The target is a DUF4258 domain-containing protein from Candidatus Hakubella thermalkaliphila. Its site spans helices carrying K9, Y10, E17, R18, K82 and Y83, and strands carrying K39, R42, E63, V70, I72 and Y75, with T8 and K40 in loops.

Target sequence: MEEKVEFTKYVQLQMQEREINHEAVLDTLKSPGQILSGKKERKIAQKKLDRGGQKGLLRVIFEEGACAKVVITVYWTSKIEKYWR

The binder is an antibody Fv. Its residues are marked heavy or light and numbered sequentially along each chain, and unmarked residues belong to the target.

Starting design: VH: EVQLQESGPSLVKPSQTLSLTCSVTGDDISDDDWSWIRKFPGNKLEYMGYIDPEGKTTYHPSLKSRISITRDTSKNQHYLQLSSVTTEDTATYYCANDFFDYWGEGTLVTVSA VL: DIVLTQSPATLSVTPGDSVSLSCRASQSIDFELHWYQQKSHESPRLLIKYARLRASGIPSRFSGSGSGTDFTLSINSVETEDFGMYFCQQIWSLPLTFGGGTKLEIK

The two are predicted to dock like this:
């Protein structure tokens, strides 16, 4: 059984406001370009993703539980060089 | 390690503007959401609002007409302003990150004539 | 606004006892509840996230359970450093709200 990915109501509202689709977040978690360490127990899965002809990076901040990943926040940025390692 | 420290006047007169600074070390404030919370006498906690990495703010609806959260990324500080204060705004004020796993030490602000 | 009701208001125990603290929400908040400890003269310390996940550095004697409207923080074998205030917080909807707290004190 594959690991579950949980989205809080707040994160789902953020994704709608920021126009980030659910499948892009799941793809980034399943097949990330990079996984980086965040603060405390948070991790960052990030993947290059173009939006409307602009090059950018989808960043997914998450925490791993025993049976699930909990998505903490998501955002897209054109500032690839600031975050890409 | 990330550390937060509130600073500002401990006494403010009614009708004035309460102004506080949160100084952050160990993190770049442009990479996270930063919140203000206050604790009233009697142990009542109130979430006030936050500022996100792009500088966009979201406020508690009851405070929307009087609150301003701003930042200066070059100083790694964010700020709370609360206008037209009354004695009911007397509280200990905390800054925190949006995940609430880093908190400042808190600063007591008394509103008194 | 979502009201969180914590009970009991005060709980007196001897070190080594196991205790449970209750937080009830005025409407369903699914699993979106955090627990905090606050000792005298300290800022709040996050204990439990999303009803059941221990925050970084929190001892295994702390655990959380519940969903919907009824939530429990459990402390297995209370230690002397555990005495203080405990608050729950809902993160389901704005405005974010906190419970009134439970004081855990030595008997």
């Amino acid at each position: 059984m594959e690991e579950k990915v949980e989205f809080t109501k707040y994160v789902q509202l953020q994704m709608q406001e920021r126009e980030i689709n659910h499948e892009a977040v799941l793809d980034t978690l399943k097949s990330p370009g990079q996984i980086l360490s965040g603060k405390k127990e948070r991790k960052i899965a990030q993947k290059k993703l173009d939006r409307g002809g602009q090059k950018g990076l989808l960043r997914v901040i998450f925490e791993e539980g025993a049976c699930a990943k909990v998505v903490i926040t998501v955002y897209w940025t054109s500032k690839i060089e600031k975050y890409w390692r | 390690e990330v550390q937060l420290q509130e600073s500002g006047p401990s006494l403010v007169k009614p009708s004035q503007t309460l102004s506080l600074t949160c100084s952050v070390t160990g993190d770049d404030i442009s990479d996270d959401d930063w919140s203000w919370i206050r604790k009233f006498p009697g142990n009542k906690l109130e979430y006030m609002g936050y500022i996100d990495p792009e500088g966009k703010t979201t406020y508690h609806p009851s405070l929307k007409s009087r609150i301003s959260i701003t930042r200066d990324t070059s100083k790694n500080q964010h700020y709370l302003q609360l206008s037209s204060v009354t004695t009911e705004d007397t509280a200990t004020y905390y800054c925190a990150n949006d995940f609430f796993d880093y908190w400042g030490e808190g600063t007591l602000v008394t509103v008194s004539a | 606004d979502i009201v969180l009701t914590q009970s009991p208001a005060t709980l007196s125990v001897t070190p080594g006892d196991s205790v449970s603290l209750s937080c009830r929400a005025s409407q369903s908040i699914d699993f979106e509840l955090h627990w905090y400890q606050q000792k005298s003269h300290e800022s709040p310390r996050l204990l439990i996230k999303y009803a059941r996940l221990r925050a970084s550095g929190i001892p295994s004697r702390f655990s959380g359970s519940g969903s919907g409207t009824d939530f429990t923080l459990s402390i297995n074998s209370v230690e002397t450093e555990d005495f203080g205030m405990y608050f729950c917080q809902q993160i389901w909807s704005l405005p974010l709200t906190f419970g009134g707290g439970t004081k855990l004190e030595i008997k």

All structures and effects on binding here are computed predictions, not measurements.

## Design 1: heavy P53M

Q: Is heavy P53M worth synthesizing if my goal is tighter binding?

A: Yes, it is predicted to bind better. The proline in CDR-H2 has no steady contact with the target, whereas methionine packs on Y75. Its long, flexible, nonpolar side chain suits an aromatic face, which probably explains the gain. This design becomes the parent sequence, on which further mutations are made.

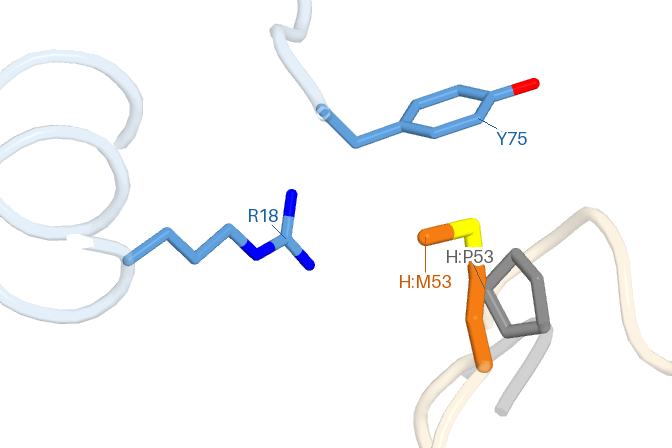
Heavy P53M near R18 and Y75, with the old side chain gray, the new one orange and target residues blue. Only one of the repeated predictions is pictured each time, with dashes for its possible hydrogen bonds; the discussion ignores those that don't recur across predictions.

## Design 2: heavy G26Y, light Y50S

Q: Is binding lost with heavy G26Y and light Y50S?

A: Yes, predicted binding declines. Light Y50 in CDR-L2 packs against T8 and I72, and the small serine reaches neither. Heavy G26 only grazes K39, and tyrosine there finds no steady partner. The lost ring is a plausible cause, though the mutations are not separated. Neither is kept.

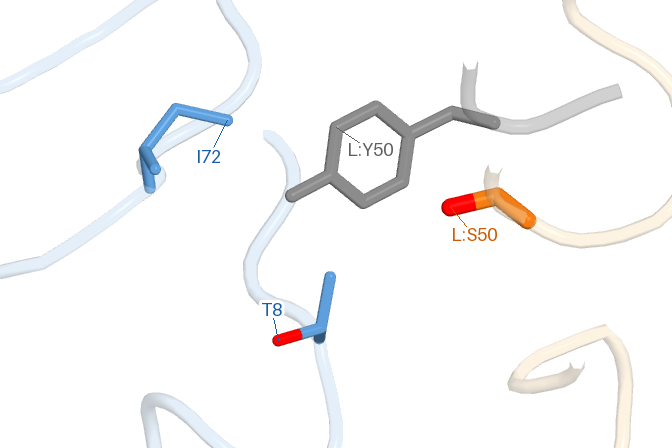
Light Y50S with target T8 and I72.

## Design 3: heavy E54F, light L53I

Q: How do heavy E54F and light L53I change affinity for the target?

A: They are predicted to raise it greatly. Heavy E54 has no steady partner, while phenylalanine packs on R18 and Y75, and a ring suits both arginine's flat charged group and another aromatic. Nearby, heavy D52 gains a salt bridge to R18. Light L53 brushes E63, G65 and V70, whereas isoleucine settles against G65. Credit cannot be divided, and both enter the parent sequence.

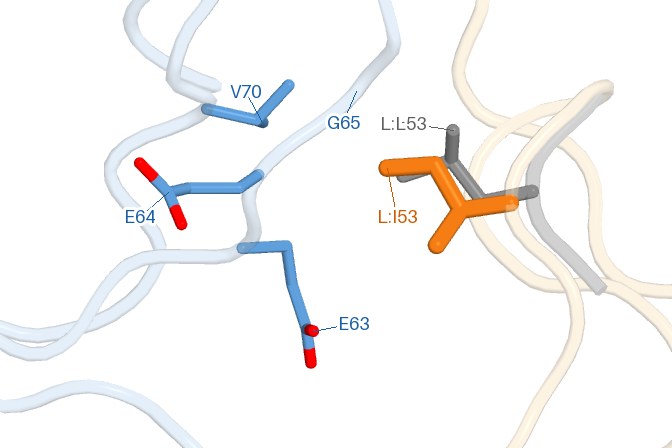
Light L53I with target E63, E64, G65 and V70.

## Design 4: heavy F99M, light F31L

Q: For tighter binding, is the variant with heavy F99M and light F31L worth making?

A: No, it is expected to bind worse. Heavy F99 in CDR-H3 packs on R42, I61 and I72, and methionine keeps all but I61. Light F31 in CDR-L1 lies against E6 and V70, both of which leucine loses. The salt bridge from light R52 to E6 also goes. Either ring may fill space that its replacement cannot, and the parent sequence stays.

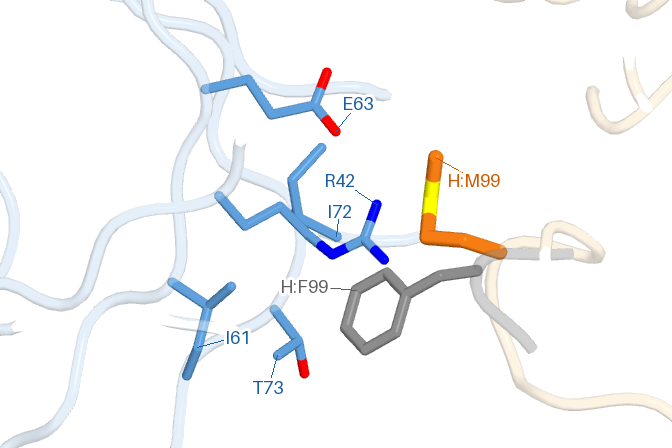
Heavy F99M with target R42, I61, E63, I72 and T73.

## Design 5: heavy F99H, light R52S

Q: Do heavy F99H and light R52S cost any binding?

A: No, it is preserved in the prediction. Histidine, like methionine, holds R42 and I72 but loses I61. Serine at light 52 gives up the salt bridge to E6. Both contacts therefore look dispensable, which casts some suspicion on light F31L in design 4. With no gain, neither mutation is kept.

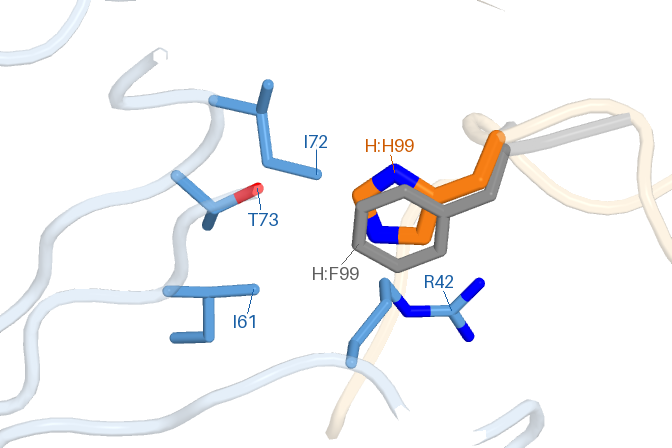
Heavy F99H with target R42, I61, I72 and T73.

## Design 6: heavy F99H, light W92Y

Q: What do heavy F99H and light W92Y do to affinity?

A: They probably leave predicted affinity unchanged. Histidine again packs on R42 and I72. In CDR-L3, tyrosine rests on K9 as tryptophan does, so either ring seems adequate against the lysine's hydrocarbon stem. The parent sequence is retained.

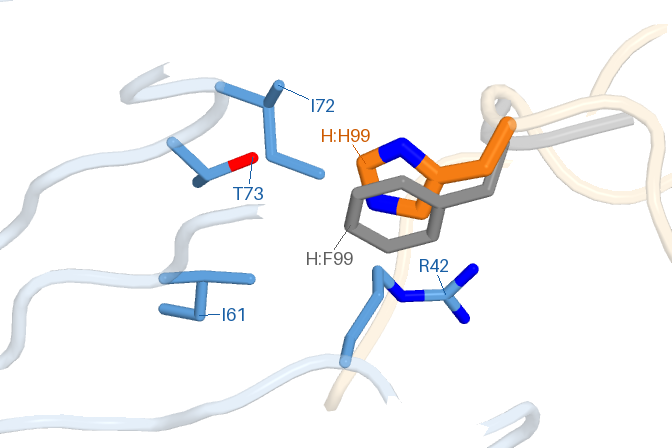
Heavy F99H, from design 6, with target R42, I61, I72 and T73.

## Design 7: heavy D101Q, light W92E

Q: Should I synthesize heavy D101Q with light W92E to get tighter binding?

A: No, it is predicted to bind much worse. Heavy D101 in CDR-H3 packs on K40 and forms a salt bridge with R42, while neutral glutamine only skims this basic patch. Glutamate at light 92 still packs on K9 and adds a salt bridge, and heavy D98 picks up R42, but these do not compensate. Losing the charge at heavy 101, the ring at light 92, or both may be responsible. The pair is discarded.

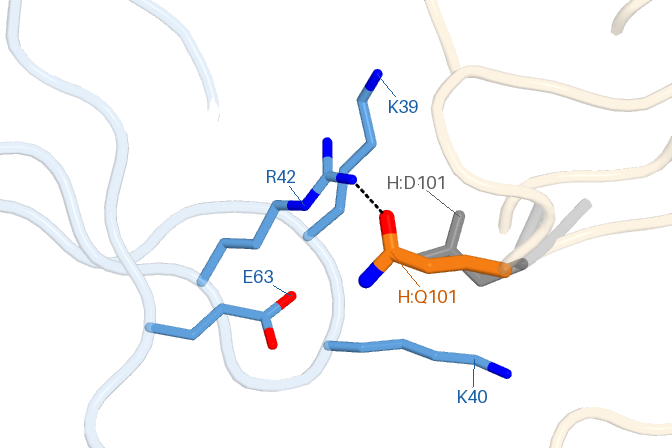
Heavy D101Q with target K39, K40, R42 and E63.

## Design 8: heavy G26Y, heavy Y50V, light W92D

Q: Is binding lost with heavy G26Y, heavy Y50V and light W92D?

A: Yes, modelled binding falls. Heavy Y50 in CDR-H2 packs on Y10 and hydrogen-bonds to it, and valine does neither. Tyrosine at heavy 26 again finds no partner. Aspartate at light 92 keeps the K9 packing and adds a salt bridge. No single cause is isolated, but both designs with an acid there fare poorly, perhaps because exposed charge pairs gain little over contact with water. None is carried forward.

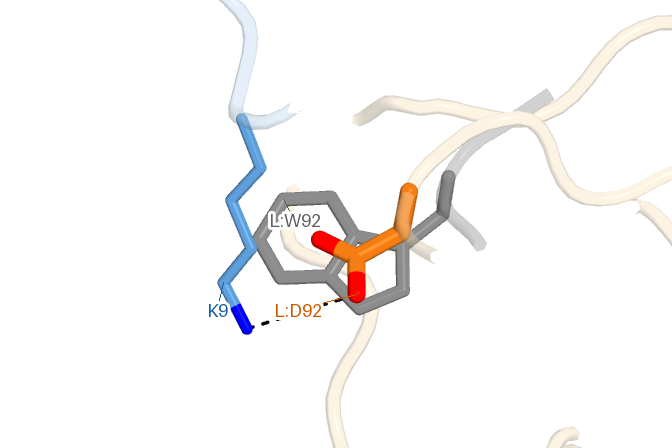
Light W92D with target K9.

## Design 9: heavy D98V, light L96W

Q: How do heavy D98V and light L96W affect affinity?

A: They are expected to raise it. Neither original residue has a steady target contact, but valine from CDR-H3 and tryptophan from CDR-L3 both pack on Y10. Enclosing that ring with nonpolar side chains from both chains is a likely source of the gain. Heavy D33 also acquires a salt bridge to R18. Both mutations join the parent sequence.

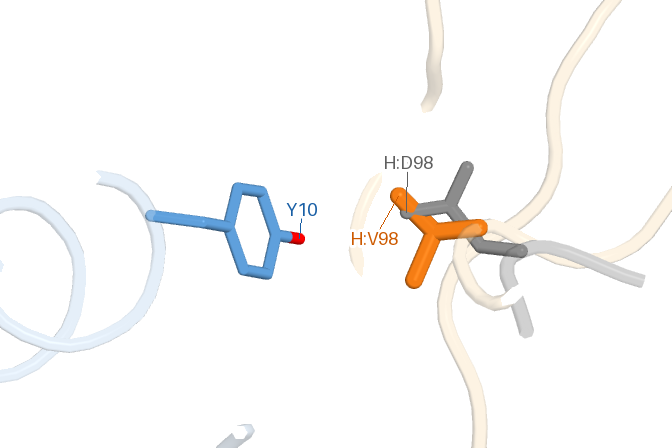
Heavy D98V with target Y10.

## Design 10: heavy K56S

Q: Is heavy K56S worth synthesizing for tighter binding?

A: Probably not, as predicted binding looks unchanged. Heavy K56 in CDR-H2 packs on E17 and forms a salt bridge with it, while serine hardly reaches it. Because this mutation is made alone, it suggests that the charge pair contributes little. The parent sequence keeps lysine.

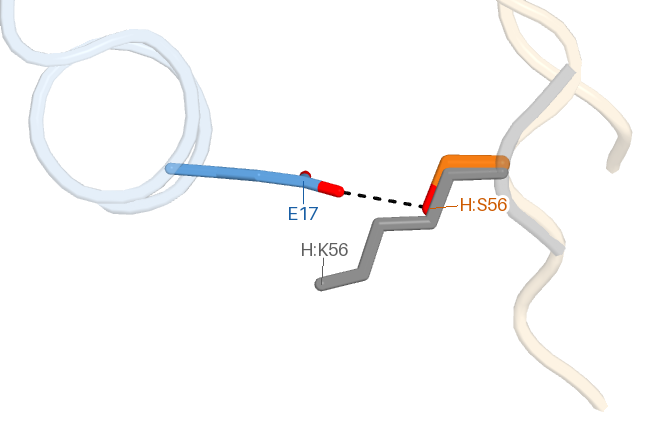
Heavy K56S with target E17.

## Design 11: heavy F54W, heavy Y102E

Q: Does binding suffer with heavy F54W and heavy Y102E?

A: Yes, it declines in the prediction. Tryptophan retains the packing on R18 and Y75, although heavy D33 and heavy M53 lose their hold on R18. Heavy Y102 in CDR-H3 lies against K39 and K40, whereas glutamate pairs with K40 and leaves K39. The bulkier ring may disturb its neighbors, or the new salt bridge may poorly replace tyrosine's broad contact. Both are dropped.

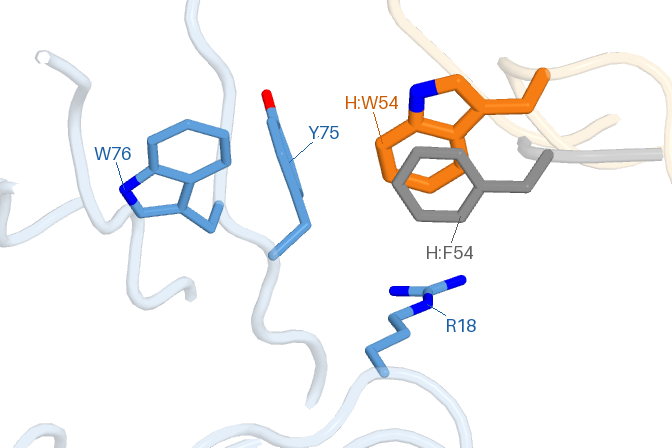
Heavy F54W with target R18, Y75 and W76.

## Design 12: heavy F54V

Q: How does heavy F54V change affinity for the target?

A: It probably leaves computed affinity unchanged. Valine loses the packing on R18 and Y75, and the bridge from heavy D52 to R18 disappears, so the contacts do not explain this tolerance. The ring appears unnecessary in this parent sequence, which cautions against crediting it for design 3. Phenylalanine stays.

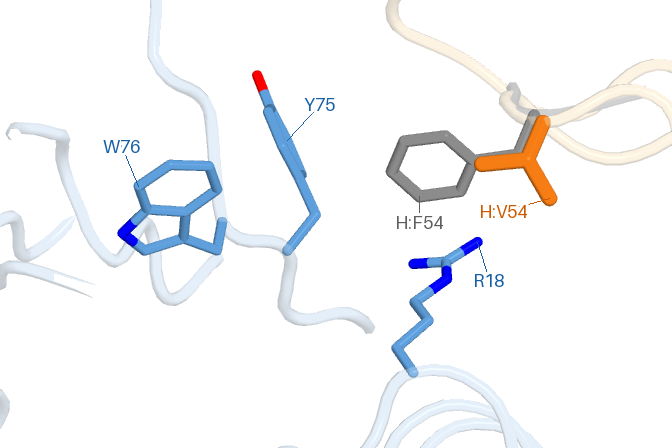
Heavy F54V with target R18, Y75 and W76.

## Design 13: heavy D28N, heavy Y102I, light S56D

Q: If I want tighter binding, should I make heavy D28N, heavy Y102I and light S56D together?

A: No, the expected binding is weaker. Asparagine in CDR-H1 gives up the salt bridge from heavy D28 to K82. Isoleucine at heavy 102 keeps K40 but, like glutamate, loses K39. Light S56 in CDR-L2 packs on K40 and E41, and aspartate there puts a negative charge beside the acidic E41. Any of these could hurt, and none is kept.

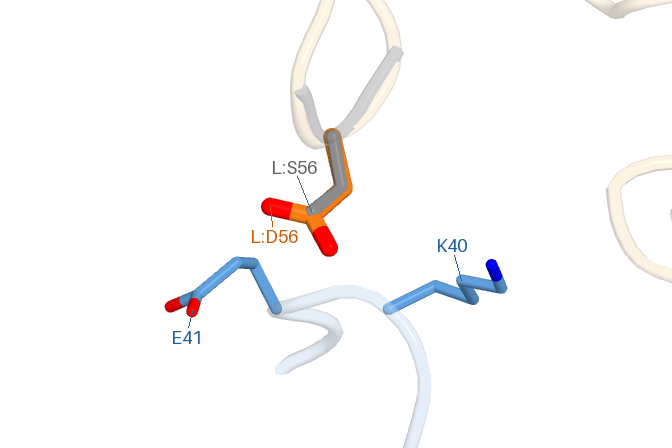
Light S56D with target K40 and E41.

## Design 14: heavy D33Q, heavy V98I

Q: Is binding lost with heavy D33Q and heavy V98I?

A: Yes, it is predicted to weaken. Glutamine preserves the hydrogen bond from heavy D33 to Y10 but not the salt bridge to R18. Isoleucine packs on Y10 as valine does, and elsewhere heavy D27 loses its bridge to K39. The missing charge or the extra bulk beside Y10 could be at fault. The parent sequence stands.

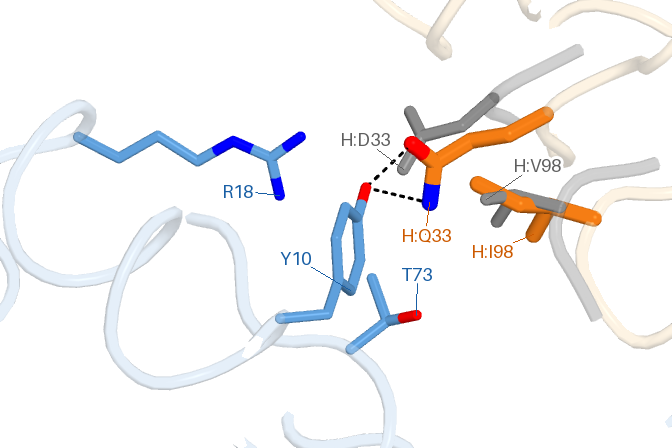
Heavy D33Q and heavy V98I with target Y10, R18 and T73.

## Design 15: heavy F100G, light A55S, light W92Y

Q: What happens to affinity with heavy F100G, light A55S and light W92Y?

A: Predicted affinity rises. Heavy 100 and light 55 make no steady target contact before or after, and tyrosine at light 92 keeps the K9 packing. Heavy F99, however, shifts from R42 to Y10. Glycine next door may let CDR-H3 rearrange, but the contacts do not settle the cause. All three enter the parent sequence.

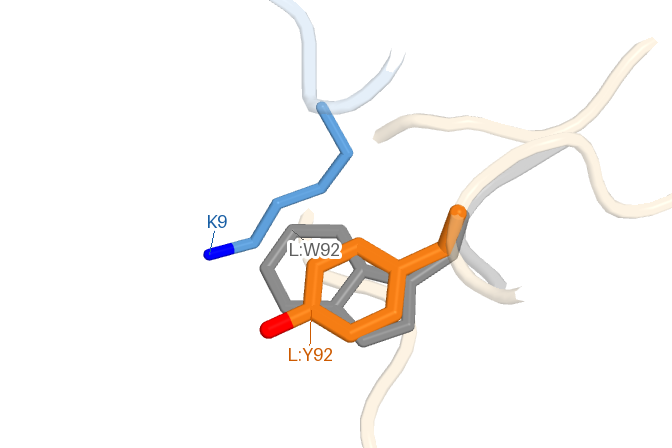
Light W92Y with target K9.

## Design 16: heavy Y50W

Q: Is heavy Y50W worth making if my goal is tighter binding?

A: Probably not, since modelled binding is about the same. Tyrosine already packs on Y10 in this parent sequence, and tryptophan does so too while adding a hydrogen bond. Either ring appears sufficient, so tyrosine remains.

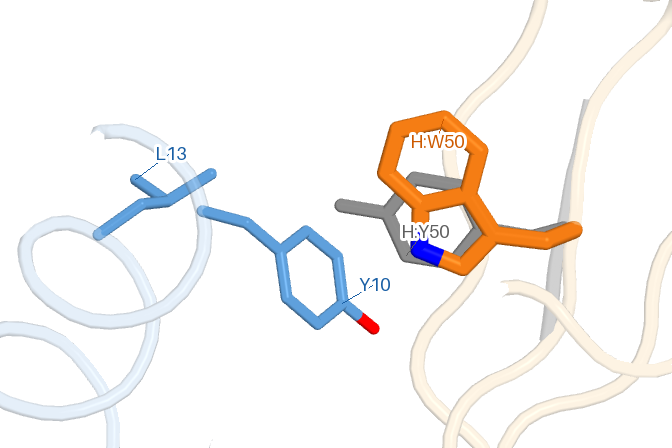
Heavy Y50W with target Y10 and L13.

## Design 17: light E32P

Q: Does light E32P cost binding?

A: Yes, computed binding declines. Light E32 in CDR-L1 packs on T8 and K9 and hydrogen-bonds to the K9 backbone. Proline keeps only T8, and its side chain cannot accept a hydrogen bond. This lone mutation suggests that the grip on K9 matters, though proline may also strain the loop. Glutamate is retained.

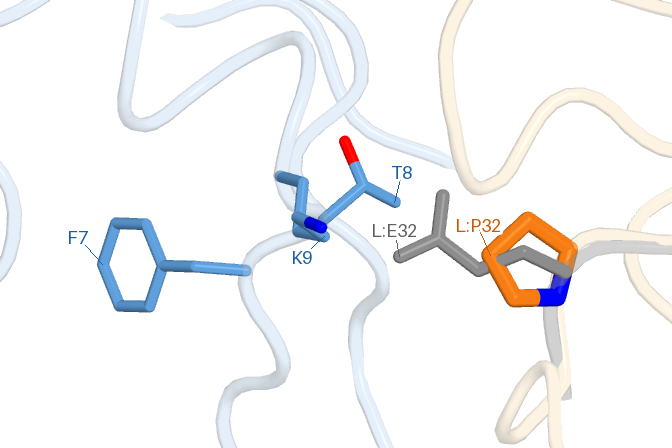
Light E32P with target F7, T8 and K9.

## Design 18: heavy F54D, light S56Y

Q: How do heavy F54D and light S56Y change affinity for the target?

A: They are predicted to leave it about the same. Aspartate trades packing on R18 and Y75 for a salt bridge to R18, while heavy D52 loses its own. Tyrosine at light 56 extends serine's K40 contact to E41, but heavy D101 stops packing on K40 and heavy Y102 on K39. These exchanges may cancel, and neither mutation is kept.

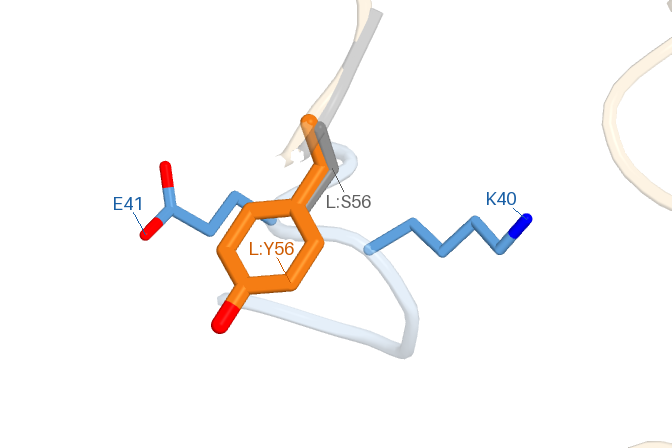
Light S56Y with target K40 and E41.

## What the target wants

The best overall is design 15, predicted to bind far better than the start, with a confidently modelled interface. It carries heavy P53M, E54F, D98V and F100G, and light L53I, A55S, W92Y and L96W.

Final design: VH: EVQLQESGPSLVKPSQTLSLTCSVTGDDISDDDWSWIRKFPGNKLEYMGYIDMFGKTTYHPSLKSRISITRDTSKNQHYLQLSSVTTEDTATYYCANVFGDYWGEGTLVTVSA VL: DIVLTQSPATLSVTPGDSVSLSCRASQSIDFELHWYQQKSHESPRLLIKYARIRSSGIPSRFSGSGSGTDFTLSINSVETEDFGMYFCQQIYSLPWTFGGGTKLEIK

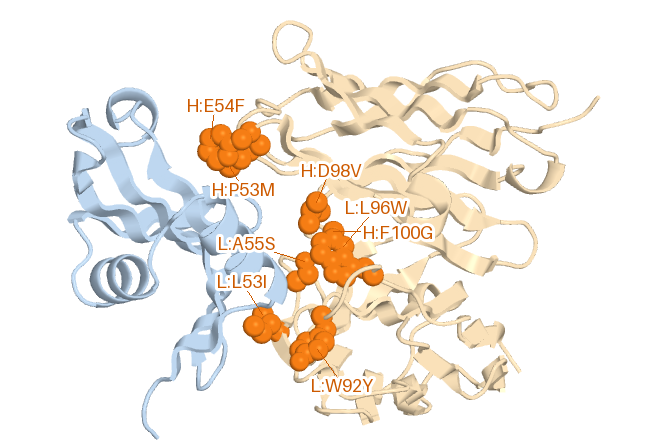
The final complex, with the target pale blue, the binder pale orange and side chains that differ from the start as orange spheres.

The predictions favor nonpolar and aromatic packing around Y10, supplied by heavy Y50, V98 and F99 and light W96. They also favor methionine at heavy 53 against Y75, and light E32 bonding to the K9 backbone. With less certainty, because these positions change only alongside others, they favor rings at light 31 and 50 over the V70 and I72 surface, at light 92 against K9, and at heavy 102 against K39 and K40. The same caveat applies to keeping aspartates at heavy 101 facing R42, heavy 28 facing K82, and heavy 33 beside Y10 and R18.

Heavy 54 and 56 appear tolerant, and the salt bridges to E17 and E6 look optional. The predictions argue against proline at light 32 and, more tentatively, against tyrosine at heavy 26, an acid next to E41, and trading the rings that meet the target's lysines for acids in pursuit of a salt bridge.